Side-chain recognition between a minibinder and a DUF1870 family protein

A surface that mixes hydrocarbon with charge sets a binder two tasks: covering the nonpolar groups, and replacing the hydrogen bonds that polar groups lose when water is displaced. This site on a DUF1870 family protein posed both, with alanine, methionine, leucine and phenylalanine lying among arginine, lysine and glutamate.

Target sequence: MHHTVIEAYRRLLFLTVLEAAKTVACTSVRPDGVSERAWHRWESGEGAMPDEVAENLLALIRLRQREIDSIAAQIASGTEPILTAPKKGADVLEYKIKLSVFAEAMAMGCKTK

Starting 67-residue minibinder: MKTEEELLKELKKAIEKYKDVLSPRETWIKFLKAVAFSKGEESPVEILEAVVEAIEKEGEKKIKERQ

In silico complex, binder last:
Amino acid sequence: MHHTVIEAYRRLLFLTVLEAAKTVACTSVRPDGVSERAWHRWESGEGAMPDEVAENLLALIRLRQREIDSIAAQIASGTEPILTAPKKGADVLEYKIKLSVFAEAMAMGCKTK
Amino acid sequence: MKTEEELLKELKKAIEKYKDVLSPRETWIKFLKAVAFSKGEESPVEILEAVVEAIEKEGEKKIKERQ
């Protein structure tokens, strides 16, 4: 994965470097994730992101994109979905993805309450 | 210190303010560009601030082009 794509995907998920390092970079080999410095090196192109971390990142981006595609399909079909702002919960990753989807949906013209 | 909720409200207001000069597609493109390419933003608060600013700047540019 190209290092500029890594940065764009992290930002699209609304994650800080620290949040990504401690969630997305969690693998069976590294259950506590990696340091901010390690993640920063991947984004700067100074090191290759491990395949398992890249798979985690892509899975999250696909999950997010499925939500966006669903909203886009509703808009295209003439359904006018009304989205509710996400609420903070225990799972930071879930909240940040929902927040990111909500913001993009607004920009797409979706109504919110 | 603005919250994420406050910035979502600002985003909604900016979209509504410029809806007569920015299509939903133009607004969406500005959102994606600001999220992906704005410099130095590390938190959702800072990213949302950049998005709002990008929409406001483009909206004002479009208004001036009509004058």

All structures and changes in binding described here were computed, and none was observed in an experiment. Each mutant was made from the best design so far and ranked against it, and its edits were carried forward only where stated.

The first mutant changed leucine 11 to methionine and phenylalanine 31 to serine. Its predicted binding strength was far lower than that of the start. Binder Leu11 had rested against target Ala103 and Met106, and binder Phe31 against target Ala103, Glu104 and Ala107. The mutant could not be placed reliably. Loss of the aromatic cover was a plausible cause, but the two edits were not separated.

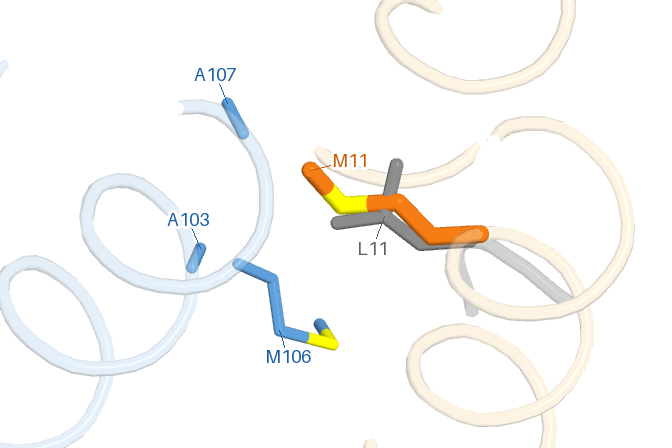
Leucine 11 to methionine near target Ala103, Met106 and Ala107, with the old side chain gray, the new one orange and the target's residues blue. The close-ups each come from a single predicted structure, whose polar contacts are dashed; a bond that most other predictions lack is treated as absent in the text.

Phenylalanine 31 to arginine was predicted to underperform the start by a wide margin. Again no dependable bound arrangement emerged. Target Glu104 offered a possible salt bridge, but the neighbouring alanines probably suited a nonpolar ring better than either a charged chain or a small hydroxyl.

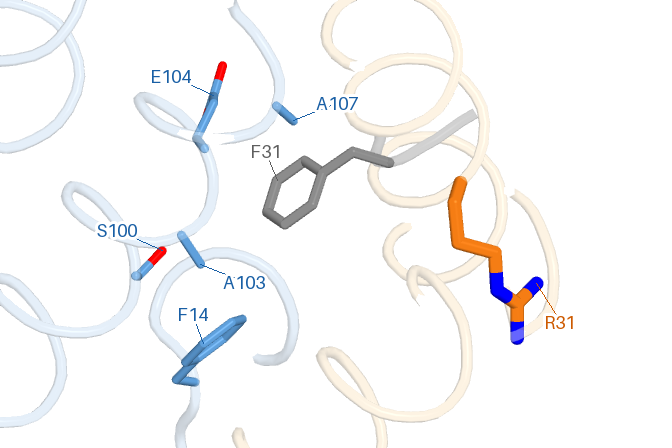
Phenylalanine 31 to arginine, laid onto the earlier pose, with target Phe14, Ala103, Glu104 and Ala107.

With leucine 11 changed to tyrosine, the design was modelled as an inferior binder. The tyrosine kept leucine's partners and hydrogen-bonded to the backbone of target Ala103. Binder Glu4 gained a salt bridge to target Lys88 and binder Phe31 reached target Phe14, but binder Leu8 lost target Met106. The larger ring may have disturbed the fit of the first helix.

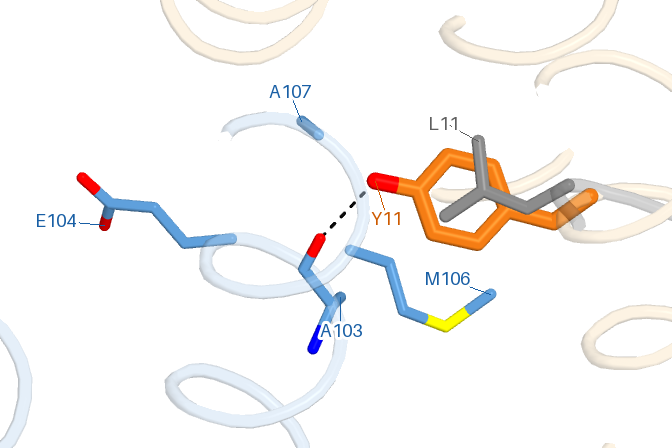
Leucine 11 to tyrosine beside target Ala103, Glu104, Met106 and Ala107.

The computed effect of leucine 8 to alanine with serine 38 to glutamine was strongly negative. Binder Leu8 had lain across target Leu99, Phe102, Ala103 and Met106, while binder Ser38 had hydrogen-bonded to target Arg11 through both backbone and side chain. The mutant's placement was uncertain, and either edit could have been responsible.

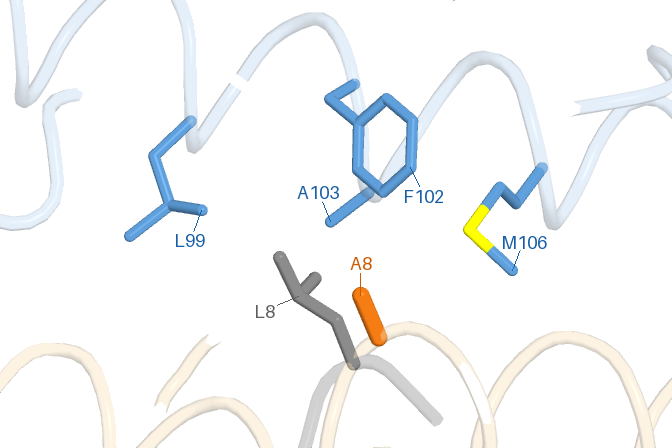
Leucine 8 to alanine with target Leu99, Phe102, Ala103 and Met106.

For alanine 34 to glutamine, modelled binding seemed far weaker than for the start. Either residue made a backbone hydrogen bond to target Arg11, so the contacts did not explain the decline.

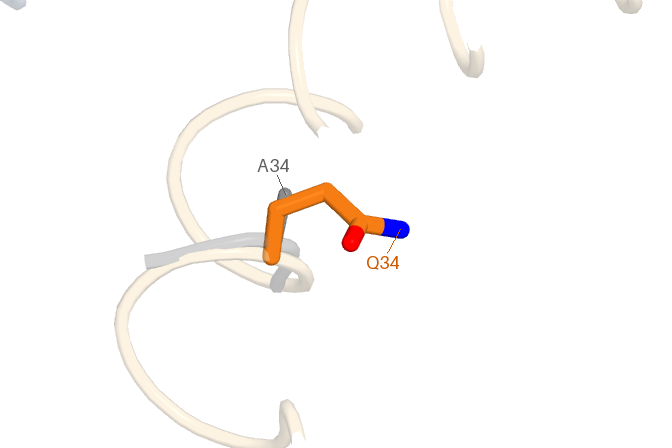
Alanine 34 to glutamine, with no target residue near enough to draw.

Glutamate 41 to alanine outperformed the start in the predictions and was carried forward. In the binder loop between the second and third helices, the glutamate had only grazed target Arg11, whereas the alanine hydrogen-bonded to it through the backbone. Removing the carboxylate may have let the loop settle around the arginine, a fit apparently worth more than a loosely placed opposite charge.

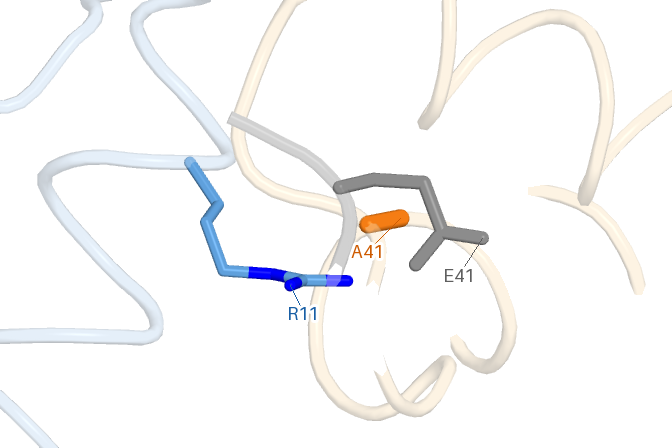
Glutamate 41 to alanine beside target Arg11.

With isoleucine 15 changed to tyrosine and tryptophan 28 to leucine, the mutant was expected to bind much more poorly than the best design so far. Binder Tyr15 kept target Met106 and added Ala107. Binder Leu28 still touched target Glu104, but lacked the tryptophan's hydrogen bond to it and its contact with target Met108. Binder Glu42 also lost a backbone hydrogen bond to target Arg10. An indole supplies both a broad face and a donor, so its removal was a likely cost, although it was not tested alone.

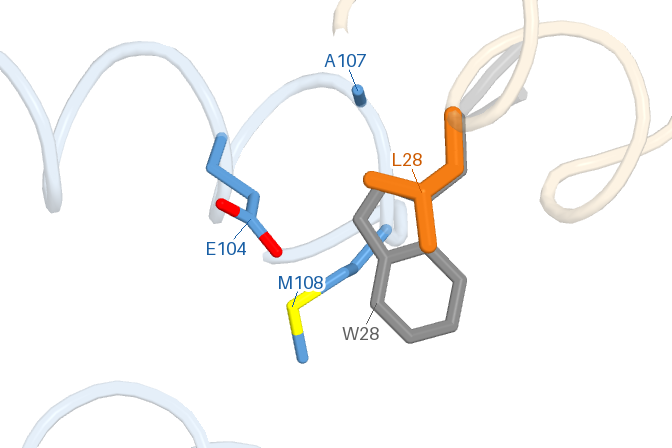
Tryptophan 28 to leucine with target Glu104, Ala107 and Met108.

Proline 44 to alanine had a large negative effect on predicted binding. The proline, in the binder's third helix, had leaned on target Phe14, and the mutant gave no trustworthy complex. Proline restricts the backbone, and that restraint may have mattered in this particular sequence.

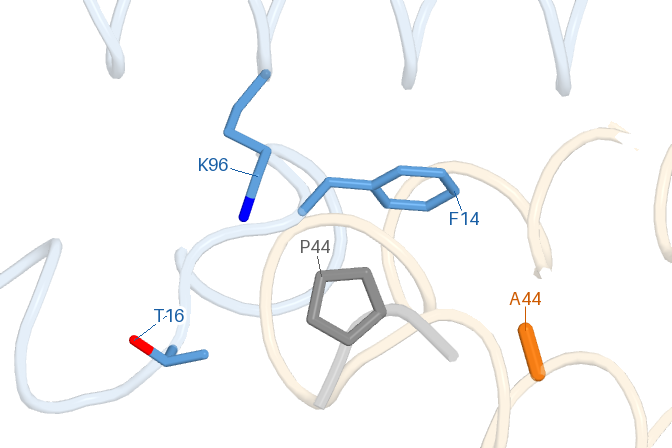
Proline 44 to alanine, superimposed on the earlier pose, with target Phe14, Thr16 and Lys96.

Computed affinity for isoleucine 47 to leucine was lower than for the best design so far. The leucine retained target Arg11 and added Phe14. However, binder Ala34 and Ser38 each lost a hydrogen bond to that arginine, and binder Val35 lost target Phe14. Moving the side chain's branch point seemed to unsettle its neighbours.

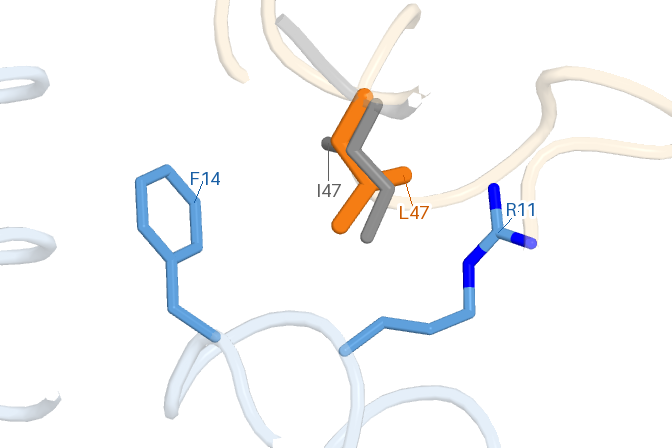
Isoleucine 47 to leucine beside target Arg11 and Phe14.

Isoleucine 29 to glutamate was predicted to outperform the best design so far, and it was kept alongside Ala41. Neither residue at this position in the second helix made a persistent contact with the target, leaving the gain unexplained. One possibility was that a charged group suited a position facing water.

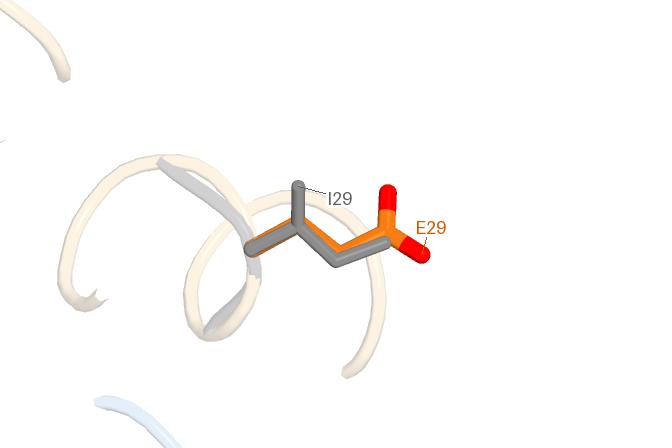
Isoleucine 29 to glutamate, with no target residue within drawing range.

Once valine 35 was changed to glutamine, the design became a far inferior binder in the model. The valine had nestled among target Arg11, Leu12 and Phe14. Glutamine preserved the backbone hydrogen bond to Arg11 and added a bond to that residue's main chain, but packed only against Leu12. The polar gain apparently could not repay the lost nonpolar fit.

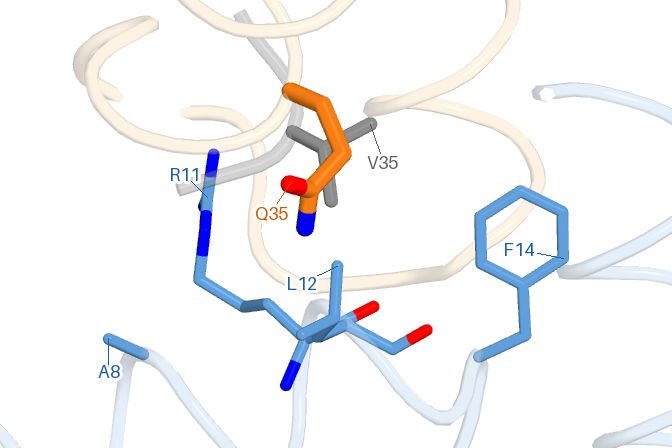
Valine 35 to glutamine among target Ala8, Arg11, Leu12 and Phe14.

Together, phenylalanine 37 to glutamate and serine 38 to aspartate had a strongly negative predicted effect. Binder position 37 remained at the fringe of target Arg11, position 38 kept its backbone hydrogen bond, and binder Pro44 lost target Thr16. Neither carboxylate formed a salt bridge with the arginine. Unpaired charge or removal of the ring may have been costly, but the contacts did not settle the matter.

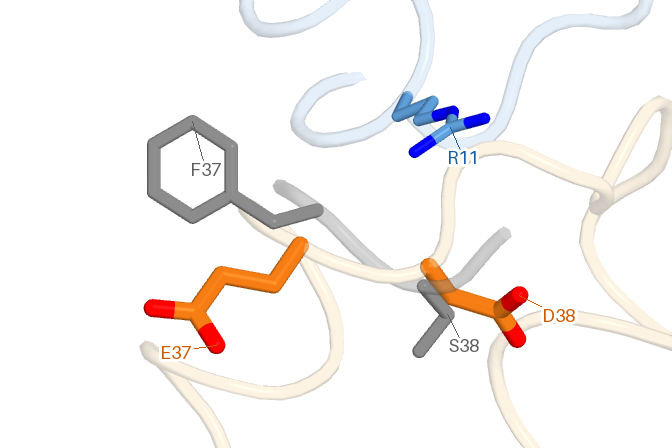
Serine 38 to aspartate and phenylalanine 37 to glutamate near target Arg11.

With leucine 48 changed to alanine, predicted binding strength fell far below that of the best design so far. The leucine had reached from the third helix to target Phe14, a gap that a methyl group did not span. Binder Pro44 again lost target Thr16. New hydrogen bonds from binder Glu4 to target Tyr95 and from binder Lys12 to target Thr112 did not compensate.

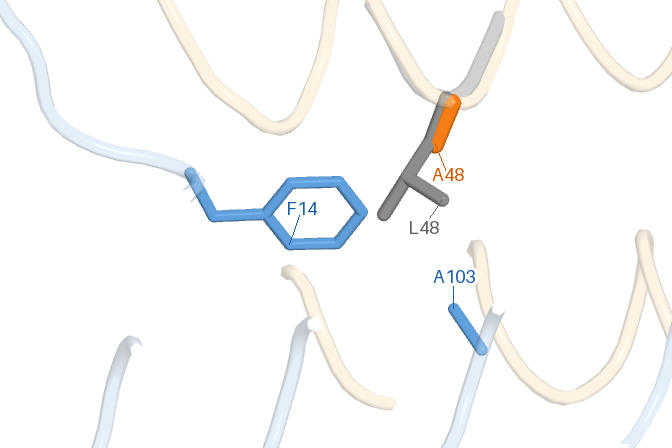
Leucine 48 to alanine with target Phe14 and Ala103.

Glutamate 4 to asparagine underperformed the best design so far in the calculations. Both residues touched target Leu99, but the shorter, neutral amide gave up a salt bridge to target Lys96, and binder Pro44 parted from target Thr16. This suggested that a negative charge was useful where it could reach a lysine.

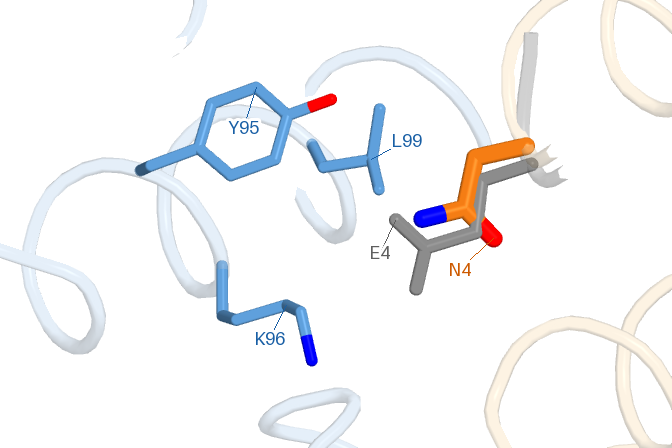
Glutamate 4 to asparagine near target Tyr95, Lys96 and Leu99.

With alanine 36 to leucine and proline 44 to alanine installed, the design was predicted to be a superior binder, and both edits were carried forward. Binder position 36 exchanged a backbone hydrogen bond to target Arg11 for nonpolar contact with target Ala8 and Leu12. Binder Ala44 kept target Phe14 but not Thr16. Binder Glu42 took up that threonine and bonded to the backbone of target Val17, releasing its own backbone bond to target Arg10. Farther away, binder Glu4 gained a hydrogen bond to target Tyr95, and binder Lys12 lost target Met106.

Because the proline edit alone had fared badly, the added leucine was the likelier source of the gain. That earlier mutant had also lacked Glu29, however, and Leu36 was never tried by itself.

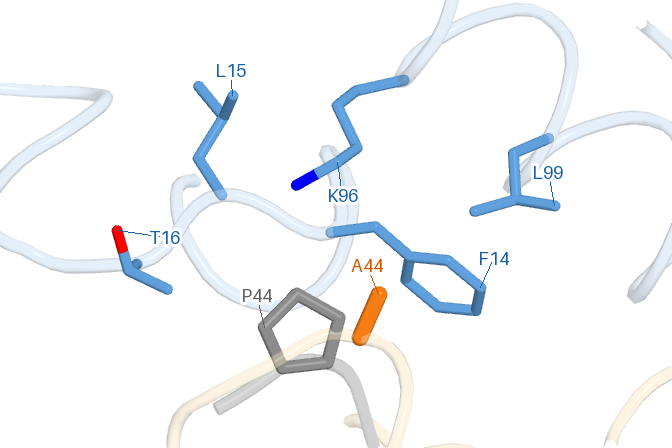
Proline 44 to alanine with target Phe14, Leu15, Thr16, Lys96 and Leu99.

The modelled effect of proline 24 to arginine was strongly negative. The proline, in the binder's second helix, had only brushed target Ala107 and Met108, and the mutant could not be positioned with confidence. So slight a contact explained little, although proline may have helped to shape the start of the helix.

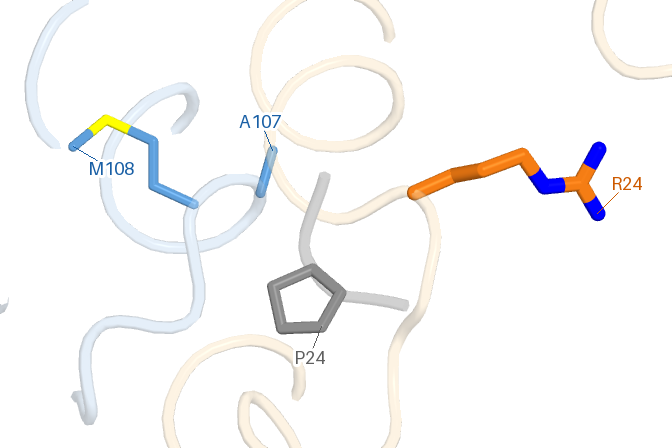
Proline 24 to arginine, overlaid on the earlier pose, near target Ala107 and Met108.

For leucine 48 to serine, computed binding was weaker than for the best design so far. Serine scarcely reached target Phe14, which leucine had covered. Binder Lys12 regained target Met106, but binder Leu36 lost target Leu12 and binder Ser38 lost a hydrogen bond to target Arg11. As with alanine, a short side chain seemed inadequate here.

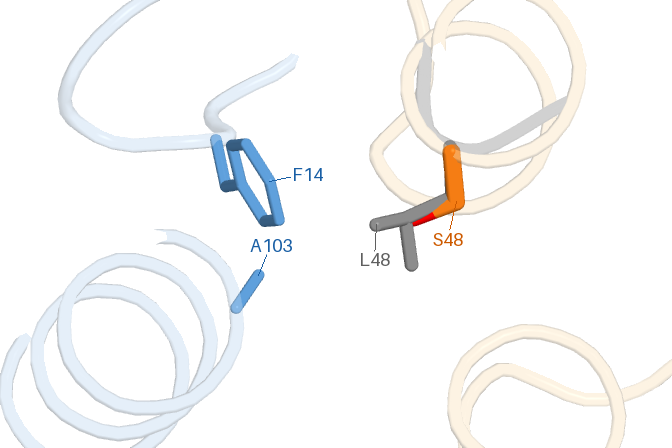
Leucine 48 to serine with target Phe14 and Ala103.

The best design overall combined isoleucine 29 to glutamate, alanine 36 to leucine, glutamate 41 to alanine and proline 44 to alanine. It ranked far above the start in predicted binding, and its interface was modelled with confidence.

Final sequence: MKTEEELLKELKKAIEKYKDVLSPRETWEKFLKAVLFSKGAESAVEILEAVVEAIEKEGEKKIKERQ

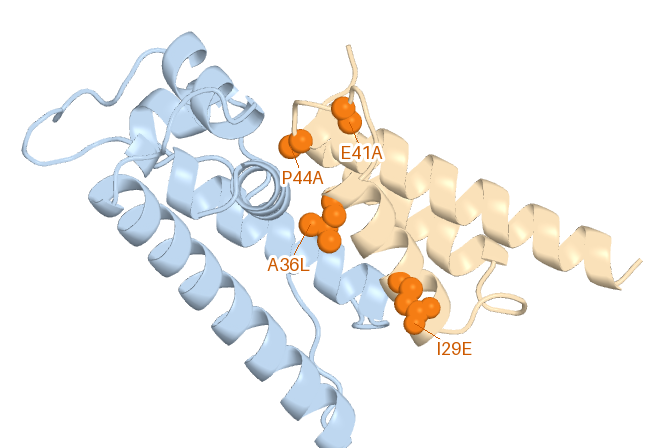
The final complex, with the target pale blue, the binder pale orange and side chains that differ from the start as orange spheres.

The predictions favored nonpolar cover over two neighbouring parts of the target. Along the target helix bearing Ala103, Met106 and Ala107, the binder used aliphatic Leu8, Leu11 and Ile15 and aromatic Phe31 and Trp28, the last also hydrogen-bonding to target Glu104. Around target Leu12 and Phe14, the preferred binder residues were Val35, Leu36, Ile47 and Leu48, with Ala44 favored only in the company of Leu36 and Glu29.

Among polar interactions, the predictions favored an acid at binder position 4 for target Lys88 and Lys96, and a loop with small residues, Ser38 and Ala41, presenting its backbone to target Arg11. They disfavored shortening binder Leu48, making Phe31 or Val35 polar, enlarging Leu11 to tyrosine or Ala34 to glutamine, replacing Pro24 with arginine, and placing acids together at positions 37 and 38. An added hydrogen bond was no assurance of better predicted binding when it came at the expense of nonpolar fit.